# Side-chain chemistry of a minibinder against a Leptospira HNH endonuclease domain protein

The site on this HNH endonuclease domain protein from Leptospira posed a mixed chemical problem: a binder had to cover aromatic and aliphatic side chains while accommodating the mostly acidic residues around them.

Target sequence: MKSNSRKKRKKIYKFKAEDFYQILDRQDYRCILTGRELLPENTNSEHIVPLRKGGNHEFNNICHVVAPLSKLKRYYTEEEIVHLAADIIKWKGEDYGYKEIQINFKKKK

Starting minibinder, 64 residues: MRTVEEIIKSKKSGRSLIASIRYFLRAAERGEFPGGDEESIESALRYLKRKIKKFAEEVKKELQ

Predicted complex (target, then binder):
């Protein structure tokens, strides 16, 4: 005799076309991870806090990213991806023409 | 003298409007309107119409 009267069932959020464009506006039509311009051919929606990390499917937890980074954003937070990107550039950046790049991680305090 | 384009681009709402028009036109070229429902062209147009109205009101307010 539990759960029937203990809590209200949450309405399932349905992602609508208007929400898609509102999120584009929120991001100034740029990828939340890279700042690249978002166009129909390169845009995927993902969760800001991935579902597997406790995020909910709701308007305030949806973002748009460029398609190549969609799978990463599905499973990782922005912070994790930023650290991985920094590692990639430190390790491989010169091989691909990124010379004299300084990546300075500042401790906050 | 500033062009009309320069005036629009100086405002966040104007830049947003330009981006949304570009997005809409590219979607039309592809024949695909992302956003998750079957009437996504109408939804995109409704959203664009609202942004145009809001931008026009913002400009009107500045002219007072």
């Amino acid at each position: 005799m539990k759960s029937n009267s203990r809590k209200k069932r949450k309405k399932i959020y349905k992602f609508k076309a208007e929400d898609f464009y509102q999120i584009l506006d929120r991001q100034d039509y740029r990828c939340i991870l890279t700042g690249r311009e978002l166009l129909p051919e390169n845009t995927n929606s993902e969760h800001i806090v991935p579902l597997r990390k406790g995020g909910n499917h709701e308007f305030n937890n949806i973002c748009h990213v460029v398609a190549p980074l969609s799978k990463l954003k599905r499973y990782y937070t922005e912070e994790e991806i930023v650290h991985l990107a920094a590692d990639i550039i430190k390790w491989k950046g010169e091989d691909y023409g990124y010379k004299e790049i300084q990546i300075n991680f500042k401790k906050k305090k | 003298m500033r062009t009309v384009e320069e005036i629009i681009k100086s405002k966040k709402s104007g830049r947003s409007l330009i981006a949304s028009i570009r997005y809409f036109l590219r979607a039309a070229e592809r024949g695909e309107f992302p956003g998750g429902d079957e009437e996504s062209i109408e939804s995109a147009l409704r959203y664009l119409k609202r942004k145009i109205k809001k931008f026009a009101e913002e400009v009107k307010k500045e002219l007072q």

Binder helix 2 lay across the nonpolar patch formed by target F20, Y21, L24, Y29, L38, L39 and P40, while helix 3 met target Y21 and D25. All structures and binding outcomes were computed, with no experimental measurement. A script made each variant from the parent, the best design up to that point. Below, residues belong to the binder unless assigned to the target.

## Y23F/K53E

Y23 in helix 2 sat in the nonpolar patch, whereas K53 in helix 3 had no consistent target contact. The variant came out about level with the parent and was not kept. F23 retained the tyrosine's contacts, E53 stayed off the interface, and S43 gained contact with target A17.

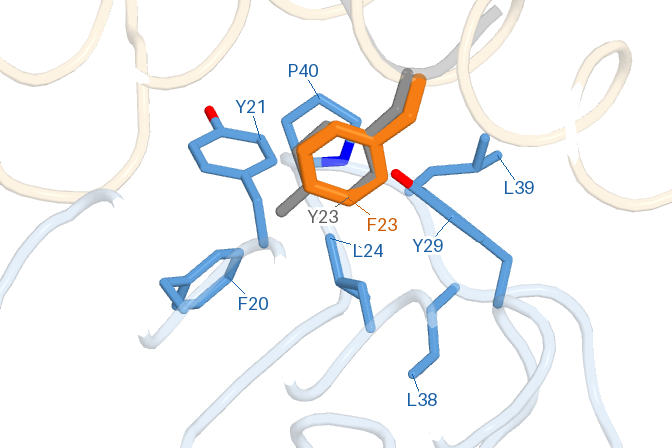
Y23F near target F20, Y21, L24 and Y29, with the old side chain gray, the new one orange and target residues blue. Only one of the repeated predictions is pictured each time, with dashes for its possible hydrogen bonds; only those that persist from model to model count as bonds in the text.

## A19R

A19 in helix 2 rested against target Y29. Arginine left the prediction essentially unchanged, and the parent stayed. R19 formed a salt bridge and a backbone hydrogen bond with target D28 but also approached target R30, whose positive charge may have offset those gains.

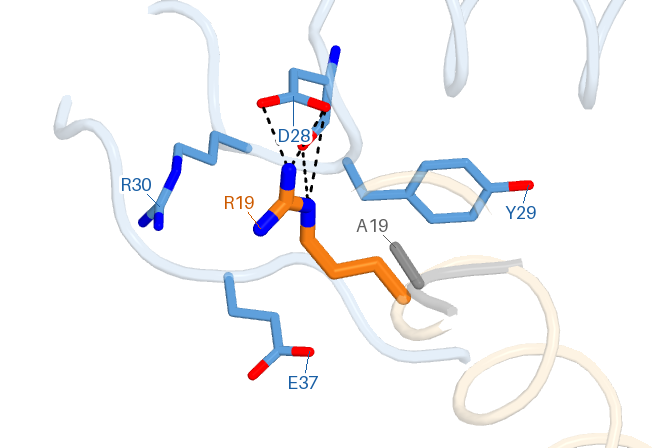
A19R beside target D28, Y29, R30 and E37.

## Y23F

This mutation removed only the hydroxyl from the ring in the nonpolar patch. The variant came out ahead in the prediction and became the parent. F23 kept the same neighbors, while hydrogen bonds appeared from S16 to target D28 and from the P34 backbone to target Y21. Phenylalanine probably avoided the cost of burying a polar group, a benefit that K53E had apparently masked.

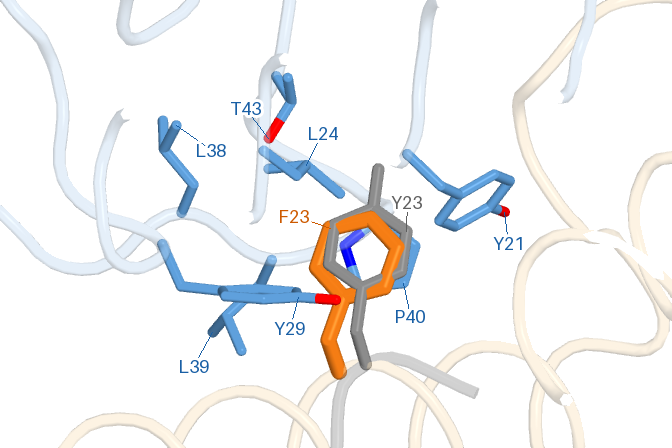
Y23F among target Y21, L24, Y29, L38, L39 and P40.

## R46F

R46 in helix 3 formed a salt bridge with target E18. With phenylalanine there, the design fell behind in the prediction. F46 found no lasting partner, and the hydrogen bond from D37 to the target A17 backbone disappeared, suggesting that useful polar contacts had gone uncompensated.

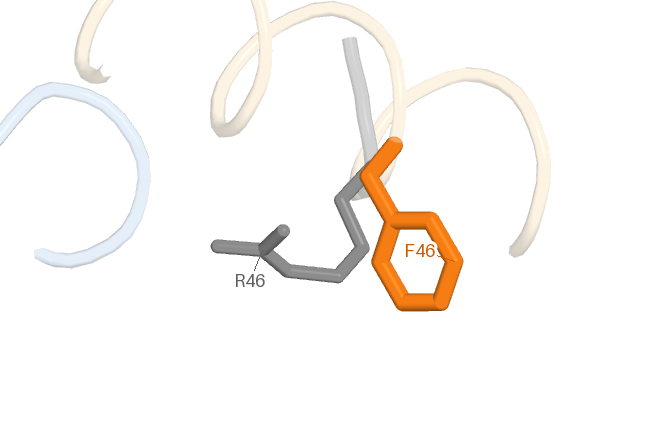
R46F, with the old binder laid onto the new pose and no target residue close enough to draw.

## A19R/E39N

A19 contacted target Y29, and loop residue E39 grazed target A17. The pair came out ahead and was carried forward. R19 reached target Y29, R30 and E37 and hydrogen-bonded to the target D28 backbone, while N39 remained peripheral. Because A19R alone had been neutral on an earlier parent, removing a negative charge near target E18 may have helped, although E39N was not tested alone.

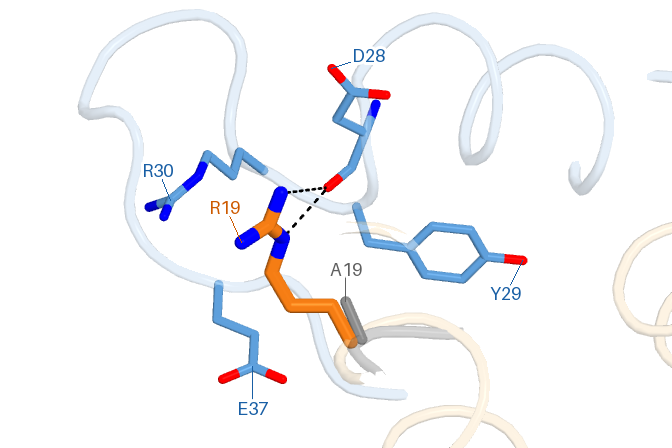
A19R with target D28, Y29, R30 and E37.

## I8L

I8 in helix 1 had no regular contact with the target. The leucine variant finished level in the prediction and was set aside. L8 also stayed off the interface, consistent with a conservative exchange of little consequence.

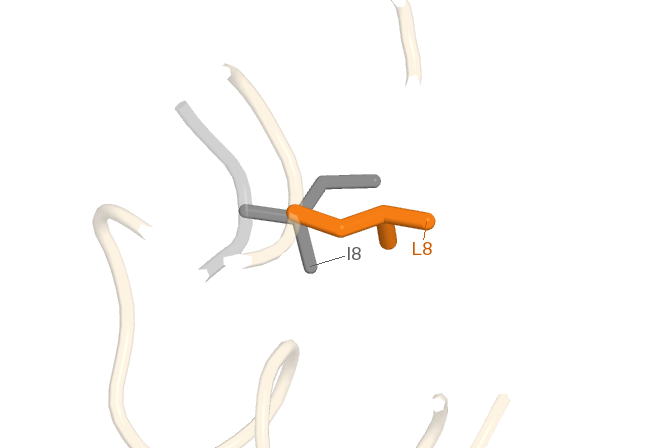
I8L, with no target residue near enough to be shown.

## F23Y/R30K

F23 occupied the nonpolar patch, and binder R30, further along helix 2, lay against target E41. This variant came out far behind. Y23 kept the ring's contacts, but K30 only brushed target P40 and E41, and P34 lost its backbone hydrogen bond to target Y21. The restored hydroxyl probably contributed, though the lysine's share could not be separated.

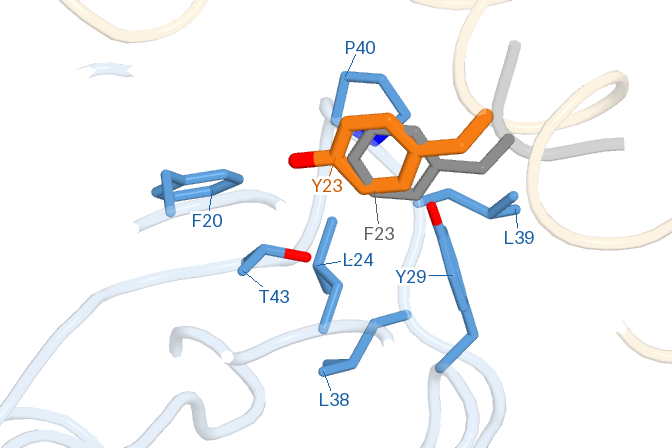
F23Y among target F20, L24, Y29, L38, L39 and P40.

## R22Y/D37L

R22 in helix 2 formed a salt bridge with target E37 and touched target L39, while loop residue D37 hydrogen-bonded to the target A17 backbone. The prediction put the variant far behind the parent. Y22 retained only target L39, and L37 made no persistent contact. Either lost polar interaction could have accounted for the decline.

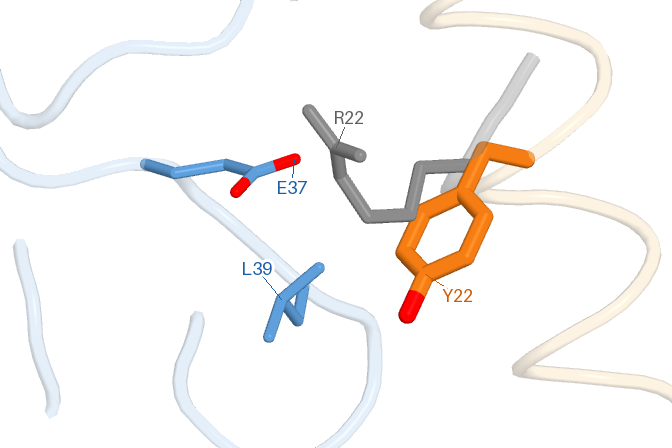
R22Y beside target E37 and L39.

## I41R/Y47L

In helix 3, I41 lacked a regular target partner, whereas Y47 touched target E18, Y21 and D25 and hydrogen-bonded to target Q22. The variant came out ahead and became the parent. R41 stayed off the interface, and L47 contacted just target Y21 and D25. These reduced contacts did not explain the gain, and neither mutation could be credited alone.

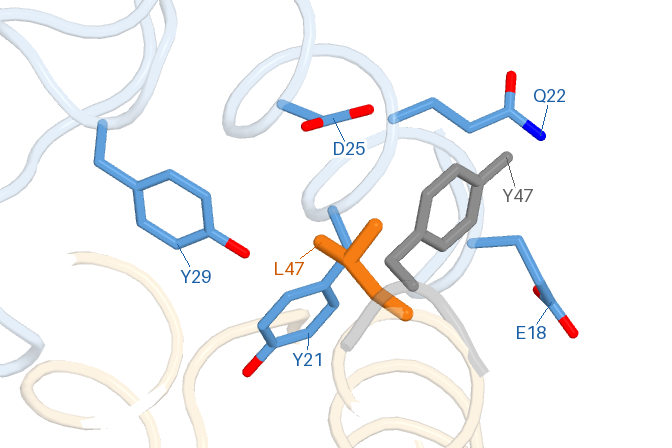
Y47L near target E18, Y21, Q22 and D25.

## N39M

N39 made only glancing contact with target A17. Methionine came out neither ahead nor behind, so asparagine was retained. M39 was equally peripheral, suggesting that this loop position tolerated different uncharged side chains.

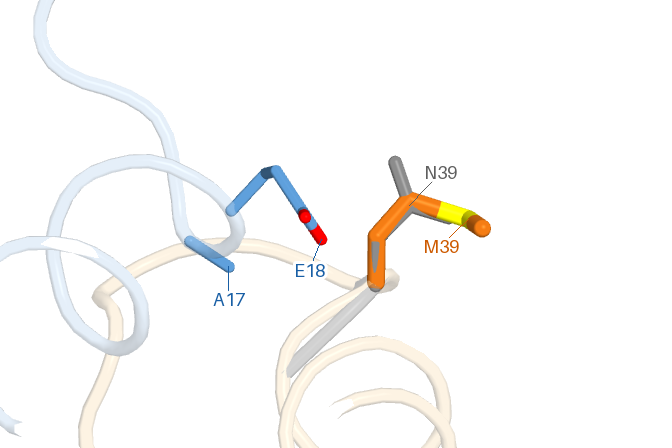
N39M near target A17 and E18.

## S16Y/K51Y

S16 in helix 2 hydrogen-bonded to target D28, and K51 in helix 3 formed a salt bridge with target D25 and touched target Y29. The two tyrosines left the design far behind in the prediction. Y16 spread over target D25, D28 and Y29 and hydrogen-bonded to the first, Y51 made little contact, and F23 lost target Y21. Added bulk, the missing salt bridge or both may have been responsible.

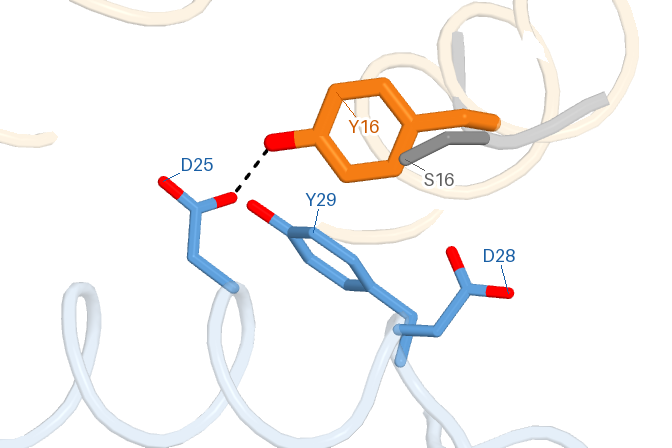
S16Y beside target D25, D28 and Y29.

## S20F

S20 in helix 2 sat against target Y29. The phenylalanine variant came out behind. Its new ring reached target Y21, L24 and Y29, but F23 lost target Y29 and R19 lost target E37. The larger side chain appeared to compete for surface that the binder already covered.

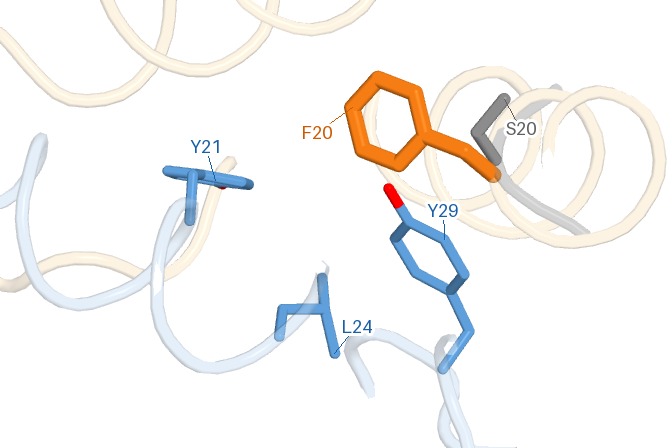
S20F against target Y21, L24 and Y29.

## R26E/N39E

R26 in helix 2 lay on target P40 and formed a salt bridge with target E41, while N39 skimmed target A17. In the prediction, the variant fell far behind. The pose shifted, with E26 close to target E41 and E39 forming a salt bridge with target K16. Repulsion at position 26 was a plausible cause, but the two added acids were not separated.

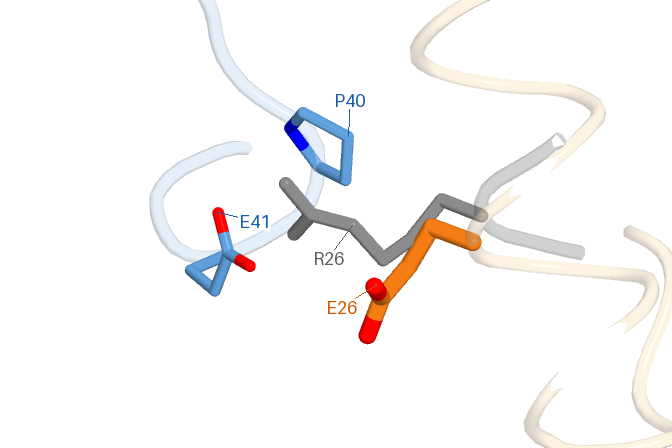
R26E near target P40 and E41, with the old binder laid onto the new pose.

## G35V/S40W

Loop residue G35 lightly touched target K16, A17 and F20, and S40 in helix 3 grazed target A17 and Y21. Enlarging both put the design far behind. V35 settled against target F15, K16, A17 and F20, while W40 hardly engaged the target. S16 and R19 both lost hydrogen bonds to target D28, so bulk around the loop may have disturbed the seating of helix 2.

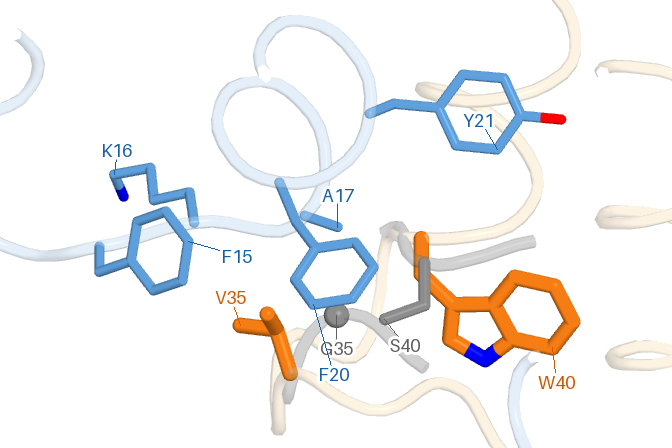
G35V/S40W near target F15, K16, A17, F20 and Y21.

## F33Y/N39E

Loop residues F33 and N39 had marginal contacts with target Y21 and A17, respectively. The variant came out far behind the parent. Its contacts were essentially unchanged and offered no explanation. The result fitted a penalty for negative charge at position 39, although an effect of the Y33 hydroxyl could not be excluded.

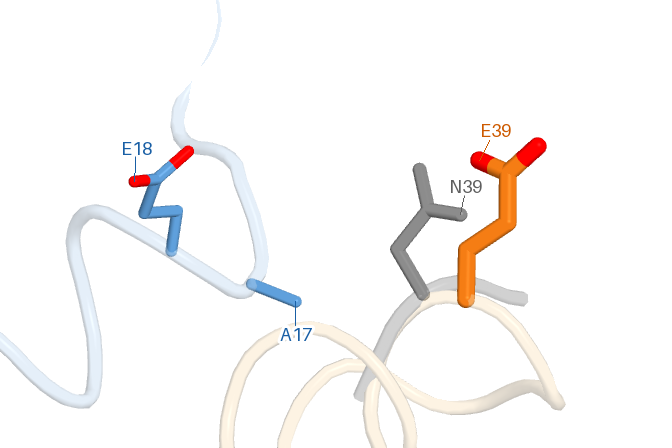
N39E near target A17 and E18.

## R26M

R26 contacted target P40 and paired with the charge of target E41. Methionine came out about even in the prediction and was not adopted. M26 lay against target L39 and P40, and R50 gained a salt bridge with target D25. The original ion pair thus seemed replaceable, perhaps because these new contacts compensated.

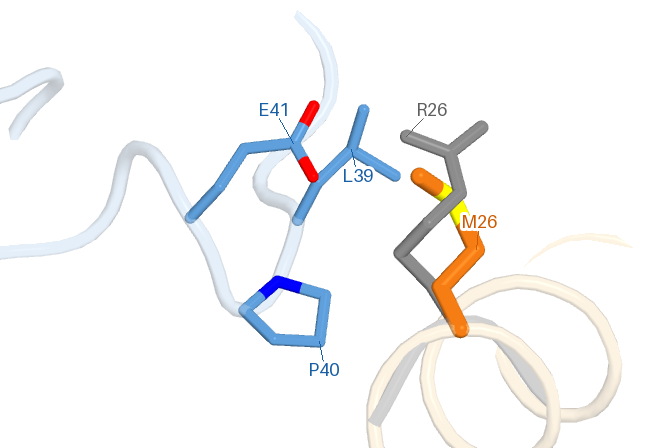
R26M beside target L39, P40 and E41.

## R22K/F33D

R22 lay along target E37 and L39, forming a salt bridge with the acid, and F33 just reached target Y21. The prediction placed this variant far behind. K22 preserved the salt bridge and the contact with target L39, but D33 had no stable partner, and S16 and P34 lost their hydrogen bonds to the target. Replacing an aromatic residue with an acid may have unsettled the loop, or lysine may have fitted less well than arginine.

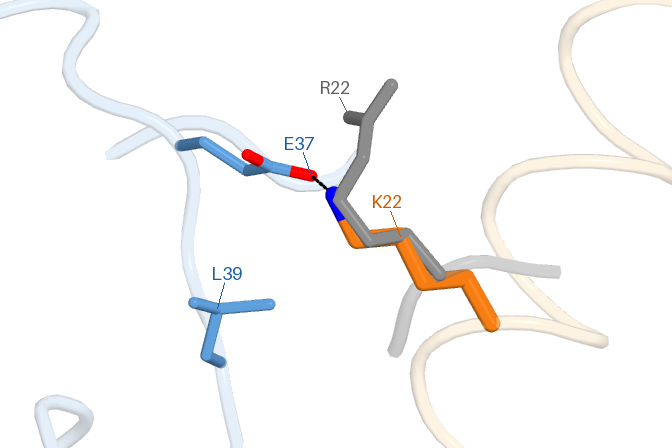
R22K beside target E37 and L39.

## R19A/F23Y

R19 engaged target D28, Y29 and E37, and F23 filled the nonpolar patch. Returning both to their starting identities left the variant far behind. A19 touched only target Y29, Y23 kept the ring's neighbors, and S16 switched its hydrogen bond from target D28 to target D25. Burial of the hydroxyl was again a likely cost, possibly compounded by the lost arginine contacts.

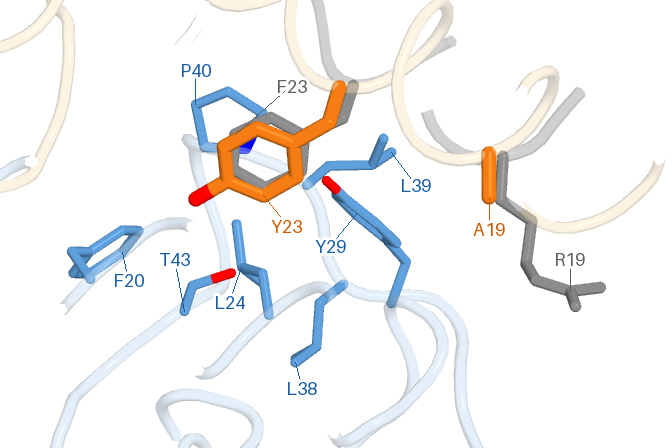
R19A/F23Y, with target F20, L24, Y29, L38, L39 and P40.

## What the predictions favored at this site

The best design was the I41R/Y47L variant, which carried A19R/Y23F/E39N/I41R/Y47L in all. It came out far ahead of the starting design in the prediction, and its interface was modelled with confidence.

Best design: MRTVEEIIKSKKSGRSLIRSIRFFLRAAERGEFPGGDENSRESALRLLKRKIKKFAEEVKKELQ

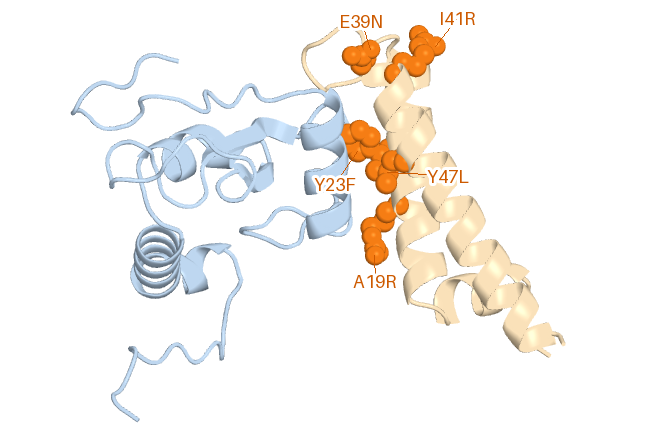
The whole final complex, with the target pale blue, the binder pale orange and side chains that differ from the start as orange spheres.

The predictions favored a nonpolar ring at the center of the interface, with phenylalanine preferred to tyrosine at position 23, the only gain isolated by a single mutation. Around it, the preferred design matched basic side chains to acids: R19 to target D28, R22 to target E37, R26 to target E41 and K51 to target D25. Not every pairing was decisive, since A19R alone was neutral and methionine could replace R26. At position 46, arginine was favored over phenylalanine.

Elsewhere, the predictions favored serine over a bulky ring at position 20. Less certainly, because the evidence came largely from paired mutations, they favored serine at 16, leucine at 47, an uncharged residue at 39 and a loop retaining F33, G35 and D37. The changes to avoid in these models were a hydroxyl on the central ring, acids at 26 and 39, and bulky replacements that added local contacts while disrupting those already made by helix 2.